An antibody Fv against an archease domain-containing protein

The binder covers a surface of this bacterial archease domain-containing protein where a short, arginine-bearing helix runs into a strand, with a second helix alongside. The site offers charged side chains, exposed backbone and hydrophobic patches of methionine and phenylalanine. All structures and binding effects described here come from computation, not measurement.

Target sequence: MTHDTYKYRFDESVPAQELEDTFMLAMLAVESLHGRSRVRMESRFNLDKARRTCVIDASTDVGSDLARIFTGFATKEYGERSVLIERSQPSGCACASKHRVAPAAEAGVAV

Starting Fv: VH: EVQLEQSGAELMKPGASVKISCKATGYSFNILWMEWIKQRPGHSLEWIGEINLLSLKTYYNEKVKGKVTFTADASSNTAYMQLSSLTSEDSAVYYCARLQVLDDYWGQGTTLTVSS VL: DIELTQSPATLSVTPGDSVSLSCRASQSISNGLHWYQQKSHESPRLLIKYASELQSGIPSRFSGSGSGTDFTLSINSVETEDFGVYFCQQSSDDYITFGGGTKLDIK

Numbering runs sequentially along each chain, not by an antibody convention. Binder residues are marked VH or VL, and unmarked residues belong to the target. Each design is built on, and compared with, the best one so far, which I call the working design.

Modeling suggests that, upon VL p.Tyr50Asn in CDR-L2, the binder loses affinity for the target. The tyrosine lies against Glu42 and hydrogen-bonds to it, whereas asparagine, though polar, seems too short to hold any lasting contact. VH Gln100 also comes away from Glu42, and VL His34 from Met41. The tyrosine stays.

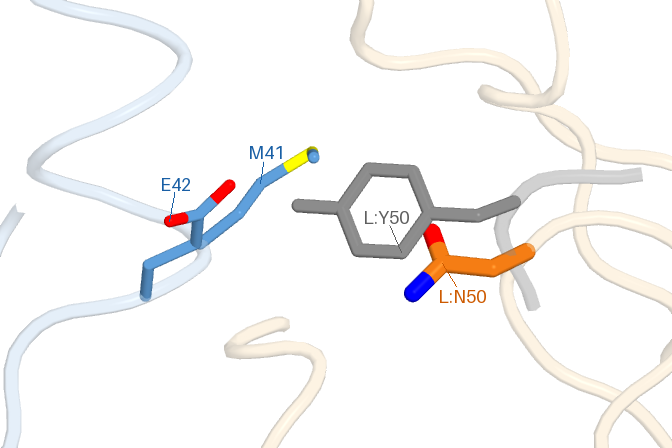
VL p.Tyr50Asn, with the old side chain in gray, the new one in orange, and the target's Met41 and Glu42 in blue. Here and below, any dashes link polar atoms that lie close in one sampled model; the description keeps to bonds found in a majority of the models.

Taken alone, the VL p.Ser92Gly variant is predicted to bind more tightly than the working design. This CDR-L3 serine only grazes Ser37, and glycine makes no lasting contact, but nearby VL Asp94 gains a hydrogen bond to the Ser37 backbone. Glycine's backbone freedom may let the loop settle more favorably. This becomes the working design.

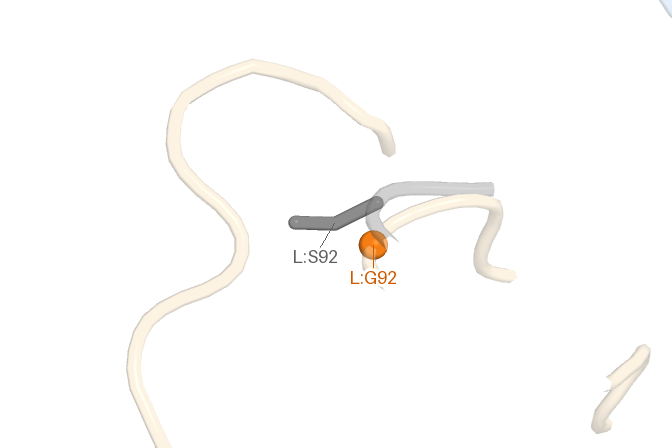
VL p.Ser92Gly, with no target residue near enough to be drawn.

If the binder undergoes VH p.Leu54Thr in CDR-H2, its complex is expected to form much less readily. Leucine rests on Phe23 and Phe45, while the smaller, more polar threonine meets only Met24. The new bond from VL Asp94 to Ser37 also disappears. This aromatic patch probably needs a larger hydrophobe to cover it, and leucine is kept.

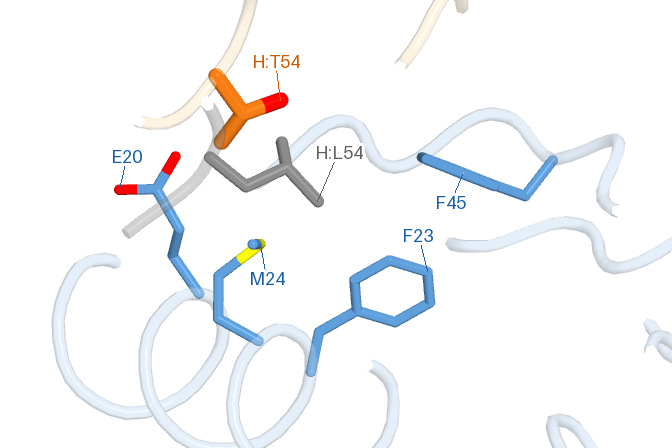
VH p.Leu54Thr beside the target's Glu20, Phe23, Met24 and Phe45.

With VL p.Tyr50Phe, modeling points to a large loss of affinity. The ring still lies against Glu42, but without its hydroxyl it cannot hydrogen-bond to the acid. VH Trp33 also loses its packing on Arg36, and VH Gln100 on Met41 and Glu42. I infer that Glu42 wants a polar partner that can reach it, although the local contacts do not explain why phenylalanine fares worse than asparagine. The edit is dropped.

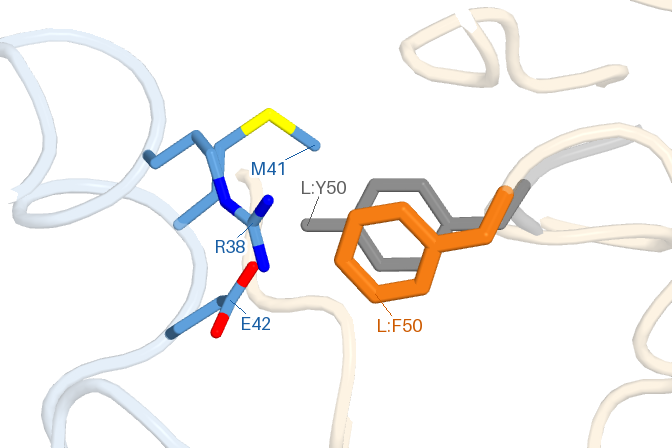
VL p.Tyr50Phe with the target's Arg38, Met41 and Glu42.

The VH p.Asp103Ala variant may well bind less tightly than the working design, according to the model. This CDR-H3 aspartate forms a salt bridge with Arg44 on the strand, and alanine has neither the charge nor the reach to replace it. VH Leu54 picks up Glu20 and VH Gln100 leaves Glu42, but the missing ion pair is the likeliest cause. Aspartate remains.

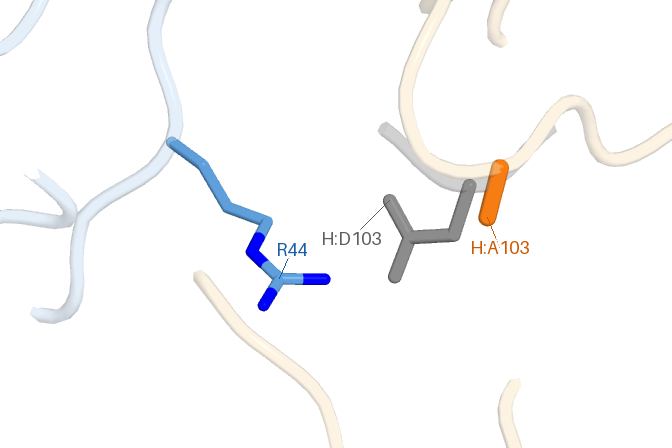
VH p.Asp103Ala and the target's Arg44.

If the binder carries VL p.Asp93Asn, the complex is predicted to form about as readily. This CDR-L3 residue hydrogen-bonds to Ser37 through its backbone, which asparagine does equally well, so the charge appears dispensable. The working design is unchanged.

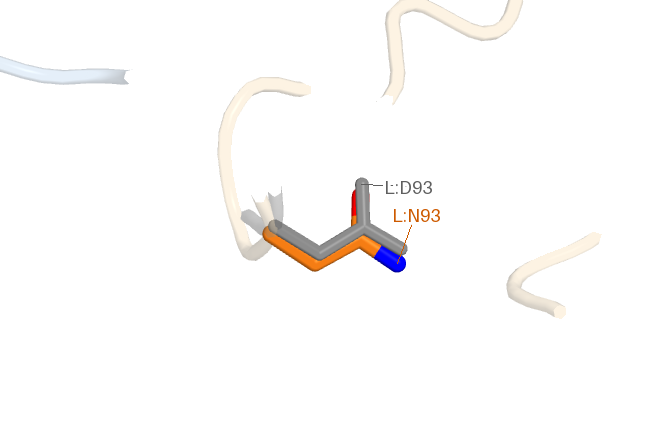
VL p.Asp93Asn, with no target residue within drawing distance.

Modeling suggests that, upon VH p.Gln100Asn in CDR-H3, the binder gains affinity. Glutamine leans on Met41 and Glu42 and hydrogen-bonds to the Ser43 backbone. Asparagine gives up Glu42, keeps the Met41 packing, and bonds to the backbone of Arg40, Met41 and Ser43. Backbone carbonyls at the end of a helix often lack partners, and the shorter amide seems well placed to satisfy them. VH Leu54 also gains contact with Glu20. The edit joins the working design.

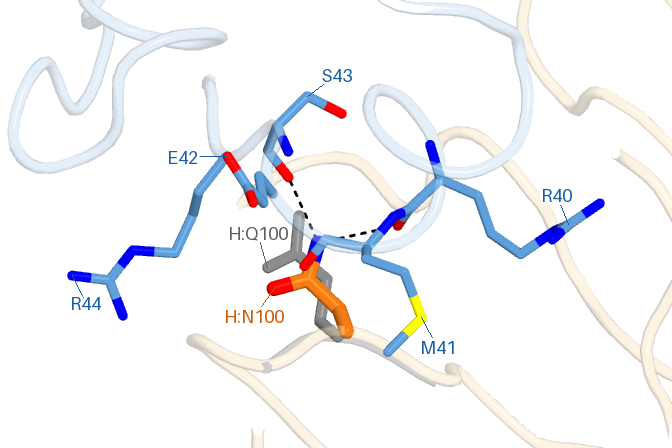
VH p.Gln100Asn against the target's Arg40, Met41, Glu42, Ser43 and Arg44.

On its own, VH p.Ser28Glu gives a variant expected to bind about as tightly as the working design. This CDR-H1 position holds Asn46 by a backbone hydrogen bond that survives the swap, and the new carboxylate finds no partner. Serine stays.

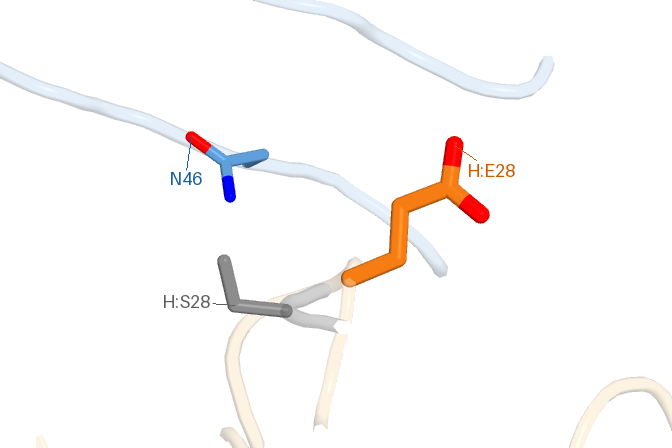
VH p.Ser28Glu next to the target's Asn46.

With VL p.Glu53Thr in CDR-L2, the modeled complex forms about as readily as before. Neither side chain keeps in touch with the target, so removing the charge has little to act on. The edit is not carried forward.

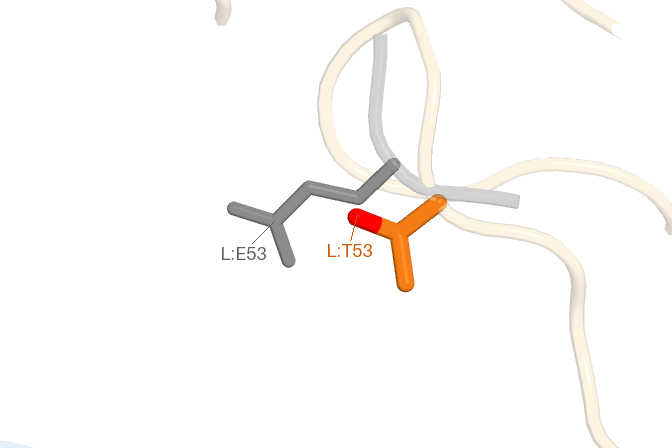
VL p.Glu53Thr, with no target residue close enough to show.

Modeling suggests that, upon VH p.Trp33Phe, VH p.Leu102Glu and VL p.Gly92Lys together, the binder gains affinity. In CDR-H1, phenylalanine lies against Arg36 and Arg40 as tryptophan did, preserving an aromatic face for the arginines. In CDR-H3, glutamate keeps leucine's contact with Arg44 but loses Thr60; its charge may suit the arginine, though no salt bridge appears. The lysine only brushes Ser37. Elsewhere, VL Ser91 gains packing on Met41, and the VL Asp94 backbone loses its bond to Arg36. No single edit can take the credit, and all three enter the working design.

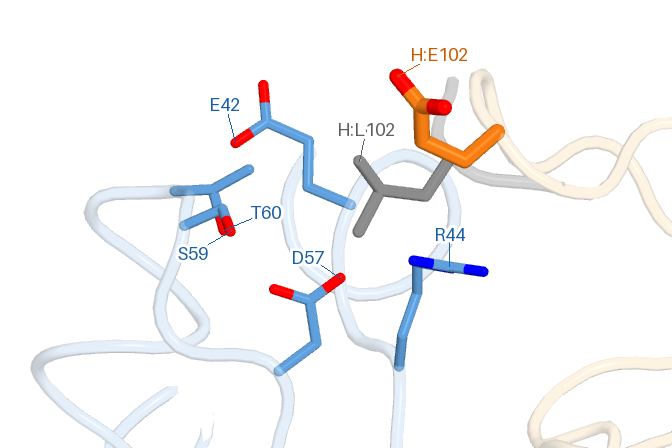
VH p.Leu102Glu among the target's Glu42, Arg44, Asp57, Ser59 and Thr60.

Taken alone, the VH p.Val101Leu variant is predicted to bind about as tightly as the working design. Both residues pack on Met41 from CDR-H3 and share a backbone-to-backbone hydrogen bond with it. The extra bulk fits, but VH Arg98 loses its bond to the Ser43 backbone and VH Asn100 its bond to the Arg40 backbone. Valine is retained.

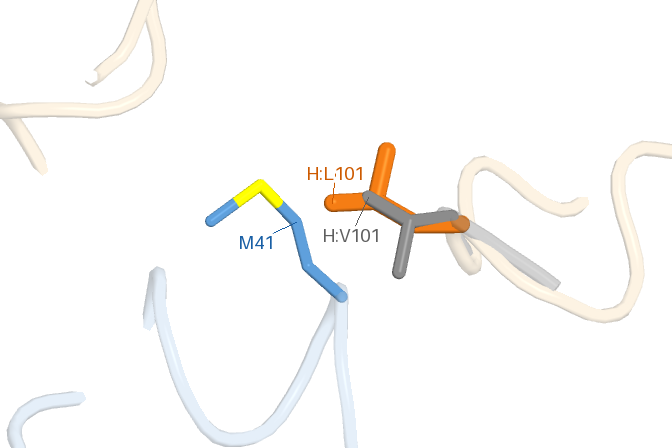
VH p.Val101Leu against the target's Met41.

If the binder undergoes VH p.Phe29Tyr, VH p.Tyr59Arg and VL p.Asp94Tyr, the complex is expected to form far less readily. In the working design, VH Phe29 nestles against Arg44, Phe45 and Asp57, and VH Tyr59 lies on Arg36. VL Asp94 forms a salt bridge with Arg36 and hydrogen bonds with Arg36, Ser37 and Arg40. The variant cannot be placed reliably on the target, so its contacts are unknown. Removing an acid and adding a cation beside Arg36 is a plausible cause, but the edits cannot be separated, and none is kept.

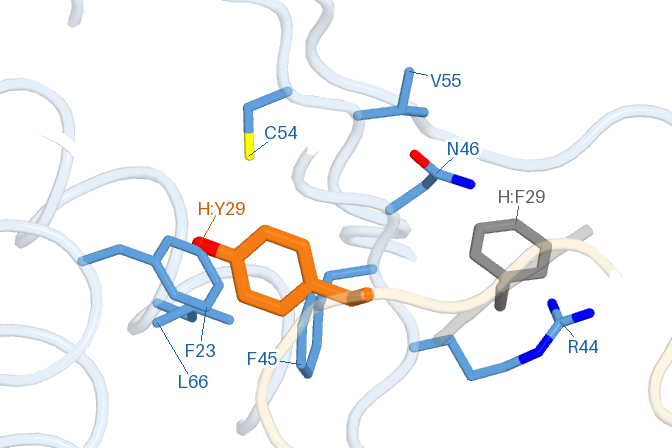
VH p.Phe29Tyr, with the variant laid onto the earlier design's pose, near the target's Phe23, Arg44, Phe45, Asn46 and Val55.

Upon VH p.Leu54Phe, VH p.Val101Leu and VL p.Tyr50Arg, the binder roughly retains its modeled affinity. Phenylalanine trades leucine's contacts with Glu20 and Phe23 for Phe45, while keeping Met24. Arginine replaces tyrosine's hydrogen bond and packing with a salt bridge to Glu42, consistent with a need for a long polar partner. VH Leu101 holds Met41, with the same neighboring hydrogen bonds lost as before, and VH Leu99 gains contact with Met41 as VL His34 loses it. Gains and losses may be cancelling, and the working design stands.

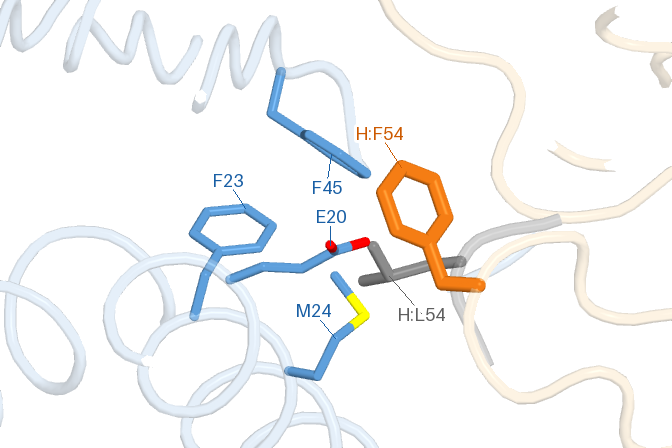
VH p.Leu54Phe with the target's Glu20, Phe23, Met24 and Phe45.

The VL p.Ser91Val variant may well match the working design in predicted affinity. Valine preserves this CDR-L3 position's backbone bond to Ser37 and its packing on Met41, which VL Tyr50 now touches too. A small hydrophobe seems acceptable beside the methionine but brings no clear advantage, so serine stays.

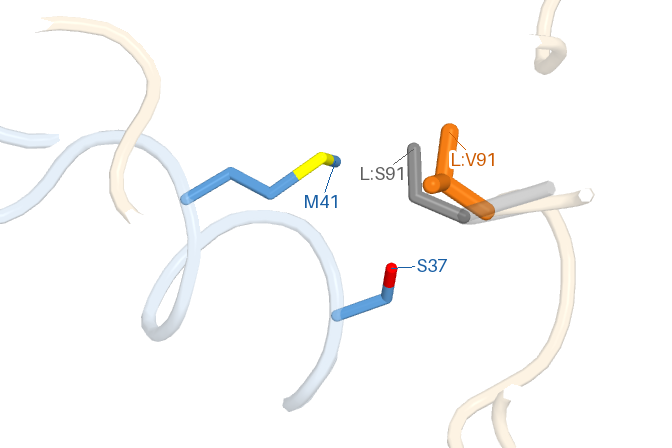
VL p.Ser91Val beside the target's Ser37 and Met41.

If the binder takes on VH p.Ser28Gly, VH p.Glu50Met and VL p.Tyr50Phe, the complex is predicted to form much less readily. The Fv shifts on the target, and all three positions lose their hold: VH Ser28 on Asn46, VL Tyr50 on Glu42, and VH Glu50, in CDR-H2, its salt bridges to Arg36 and Arg40. Backbone-directed bonds from VH Asn100 and VL Asp94 go too. Uncharged methionine should be a poor partner for arginines, but VL p.Tyr50Phe is already costly alone, so the methionine's share is uncertain. The set is discarded.

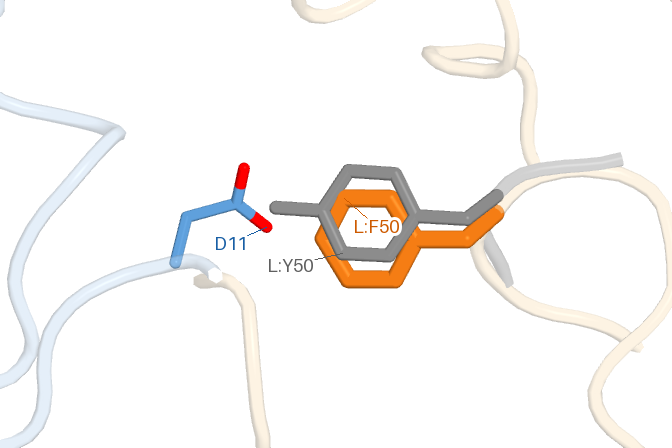
VL p.Tyr50Phe, with the old binder laid onto the new pose and the target's Asp11 drawn.

Modeling suggests that, upon VH p.Glu35Tyr in CDR-H1, the binder loses a great deal of affinity. Glutamate's salt bridge with Arg40 gives way to a hydrogen bond from a bulky, neutral tyrosine. CDR-H3 picks up some packing, but VH Leu32 leaves Met27, VH Phe33 leaves Arg36, and VH Arg98 releases the Ser43 backbone. Lost charge and crowding probably both contribute. Glutamate is kept.

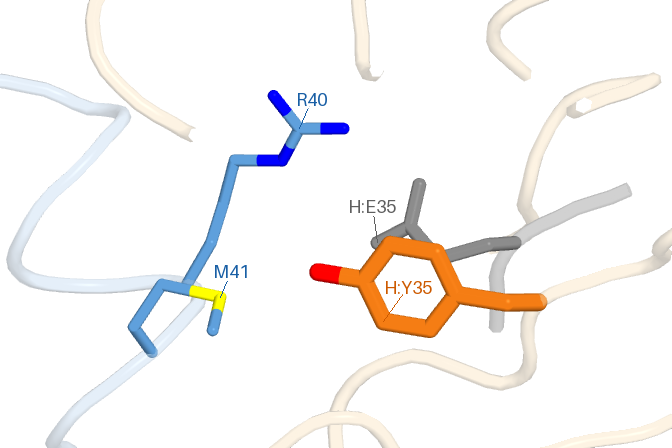
VH p.Glu35Tyr with the target's Arg40 and Met41.

The variant combining VH p.Ser28Arg, VH p.Tyr59Arg and VL p.Asp93Tyr is expected to bind far less tightly than the working design. The pose moves, although VH Arg28 keeps the backbone bond to Asn46. VL Tyr93 loses the bond to Ser37 and only skims Arg40. In CDR-H2, VH Arg59 puts a positive charge close to Arg36 and Arg40, where tyrosine lay against Arg36. Repulsion would fit both designs containing this arginine, but neither isolates it. These edits are left behind.

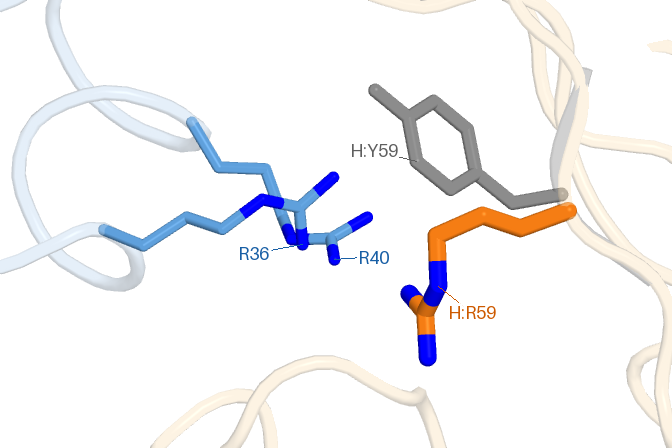
VH p.Tyr59Arg near the target's Arg36 and Arg40, with the old binder laid onto the new pose.

With VH p.Phe29His in CDR-H1, the complex is predicted to form about as readily. Histidine keeps the packing on Arg44 and Phe45, loses Asp57, and adds a hydrogen bond to Arg44. A smaller, polar ring apparently makes an even trade at this partly charged spot. Phenylalanine stays.

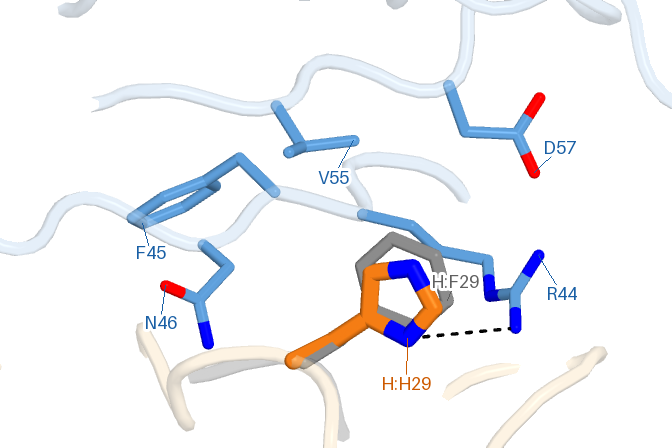
VH p.Phe29His among the target's Arg44, Phe45, Asn46, Val55 and Asp57.

The best design overall therefore carries VH p.Trp33Phe, VH p.Gln100Asn, VH p.Leu102Glu and VL p.Ser92Lys, the last reached by way of glycine. Its interface is modeled with confidence, and it is predicted to bind far better than the starting Fv.

Final Fv: VH: EVQLEQSGAELMKPGASVKISCKATGYSFNILFMEWIKQRPGHSLEWIGEINLLSLKTYYNEKVKGKVTFTADASSNTAYMQLSSLTSEDSAVYYCARLNVEDDYWGQGTTLTVSS VL: DIELTQSPATLSVTPGDSVSLSCRASQSISNGLHWYQQKSHESPRLLIKYASELQSGIPSRFSGSGSGTDFTLSINSVETEDFGVYFCQQSKDDYITFGGGTKLDIK

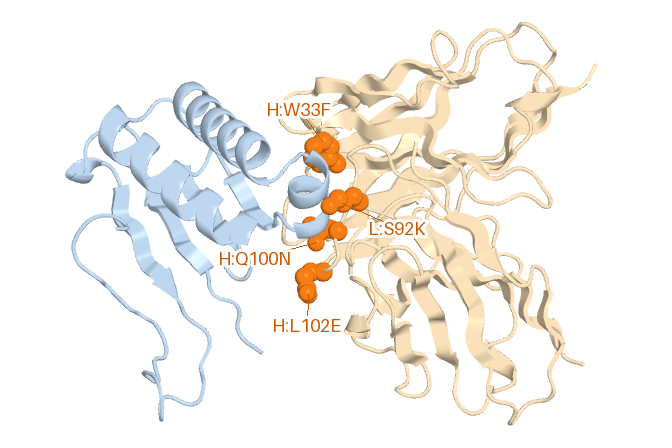
The whole final complex, with the target in pale blue, the binder in pale orange, and side chains that differ from the start as orange spheres.

The predictions favor a binder that meets the target's arginines with acids and aromatic rings. Around Arg36 and Arg40, that means VH Glu35, VH Glu50 and VL Asp94, flanked by rings at VH 33 and 59; of these, only the acid at VH 35 is shown to matter by an edit of its own. Arg44 is best served by an acid at VH 103, with a ring at VH 29 against it and Phe45. The models also favor asparagine at VH 100 for the backbone at the helix end, an aliphatic residue at VH 101 on Met41, a large hydrophobe at VH 54, and a long hydrogen-bond donor at VL 50 for Glu42.

There is more freedom at VL 53, and at VH 28, VL 91 and VL 93, where hydrogen bonds run through the backbone and the single edits tried are about neutral. What the predictions argue against is removing the acids paired with the arginines, giving VL 50 a short or wholly nonpolar side chain, putting a small polar residue at VH 54 and, more tentatively, placing positive charge beside Arg36 and Arg40.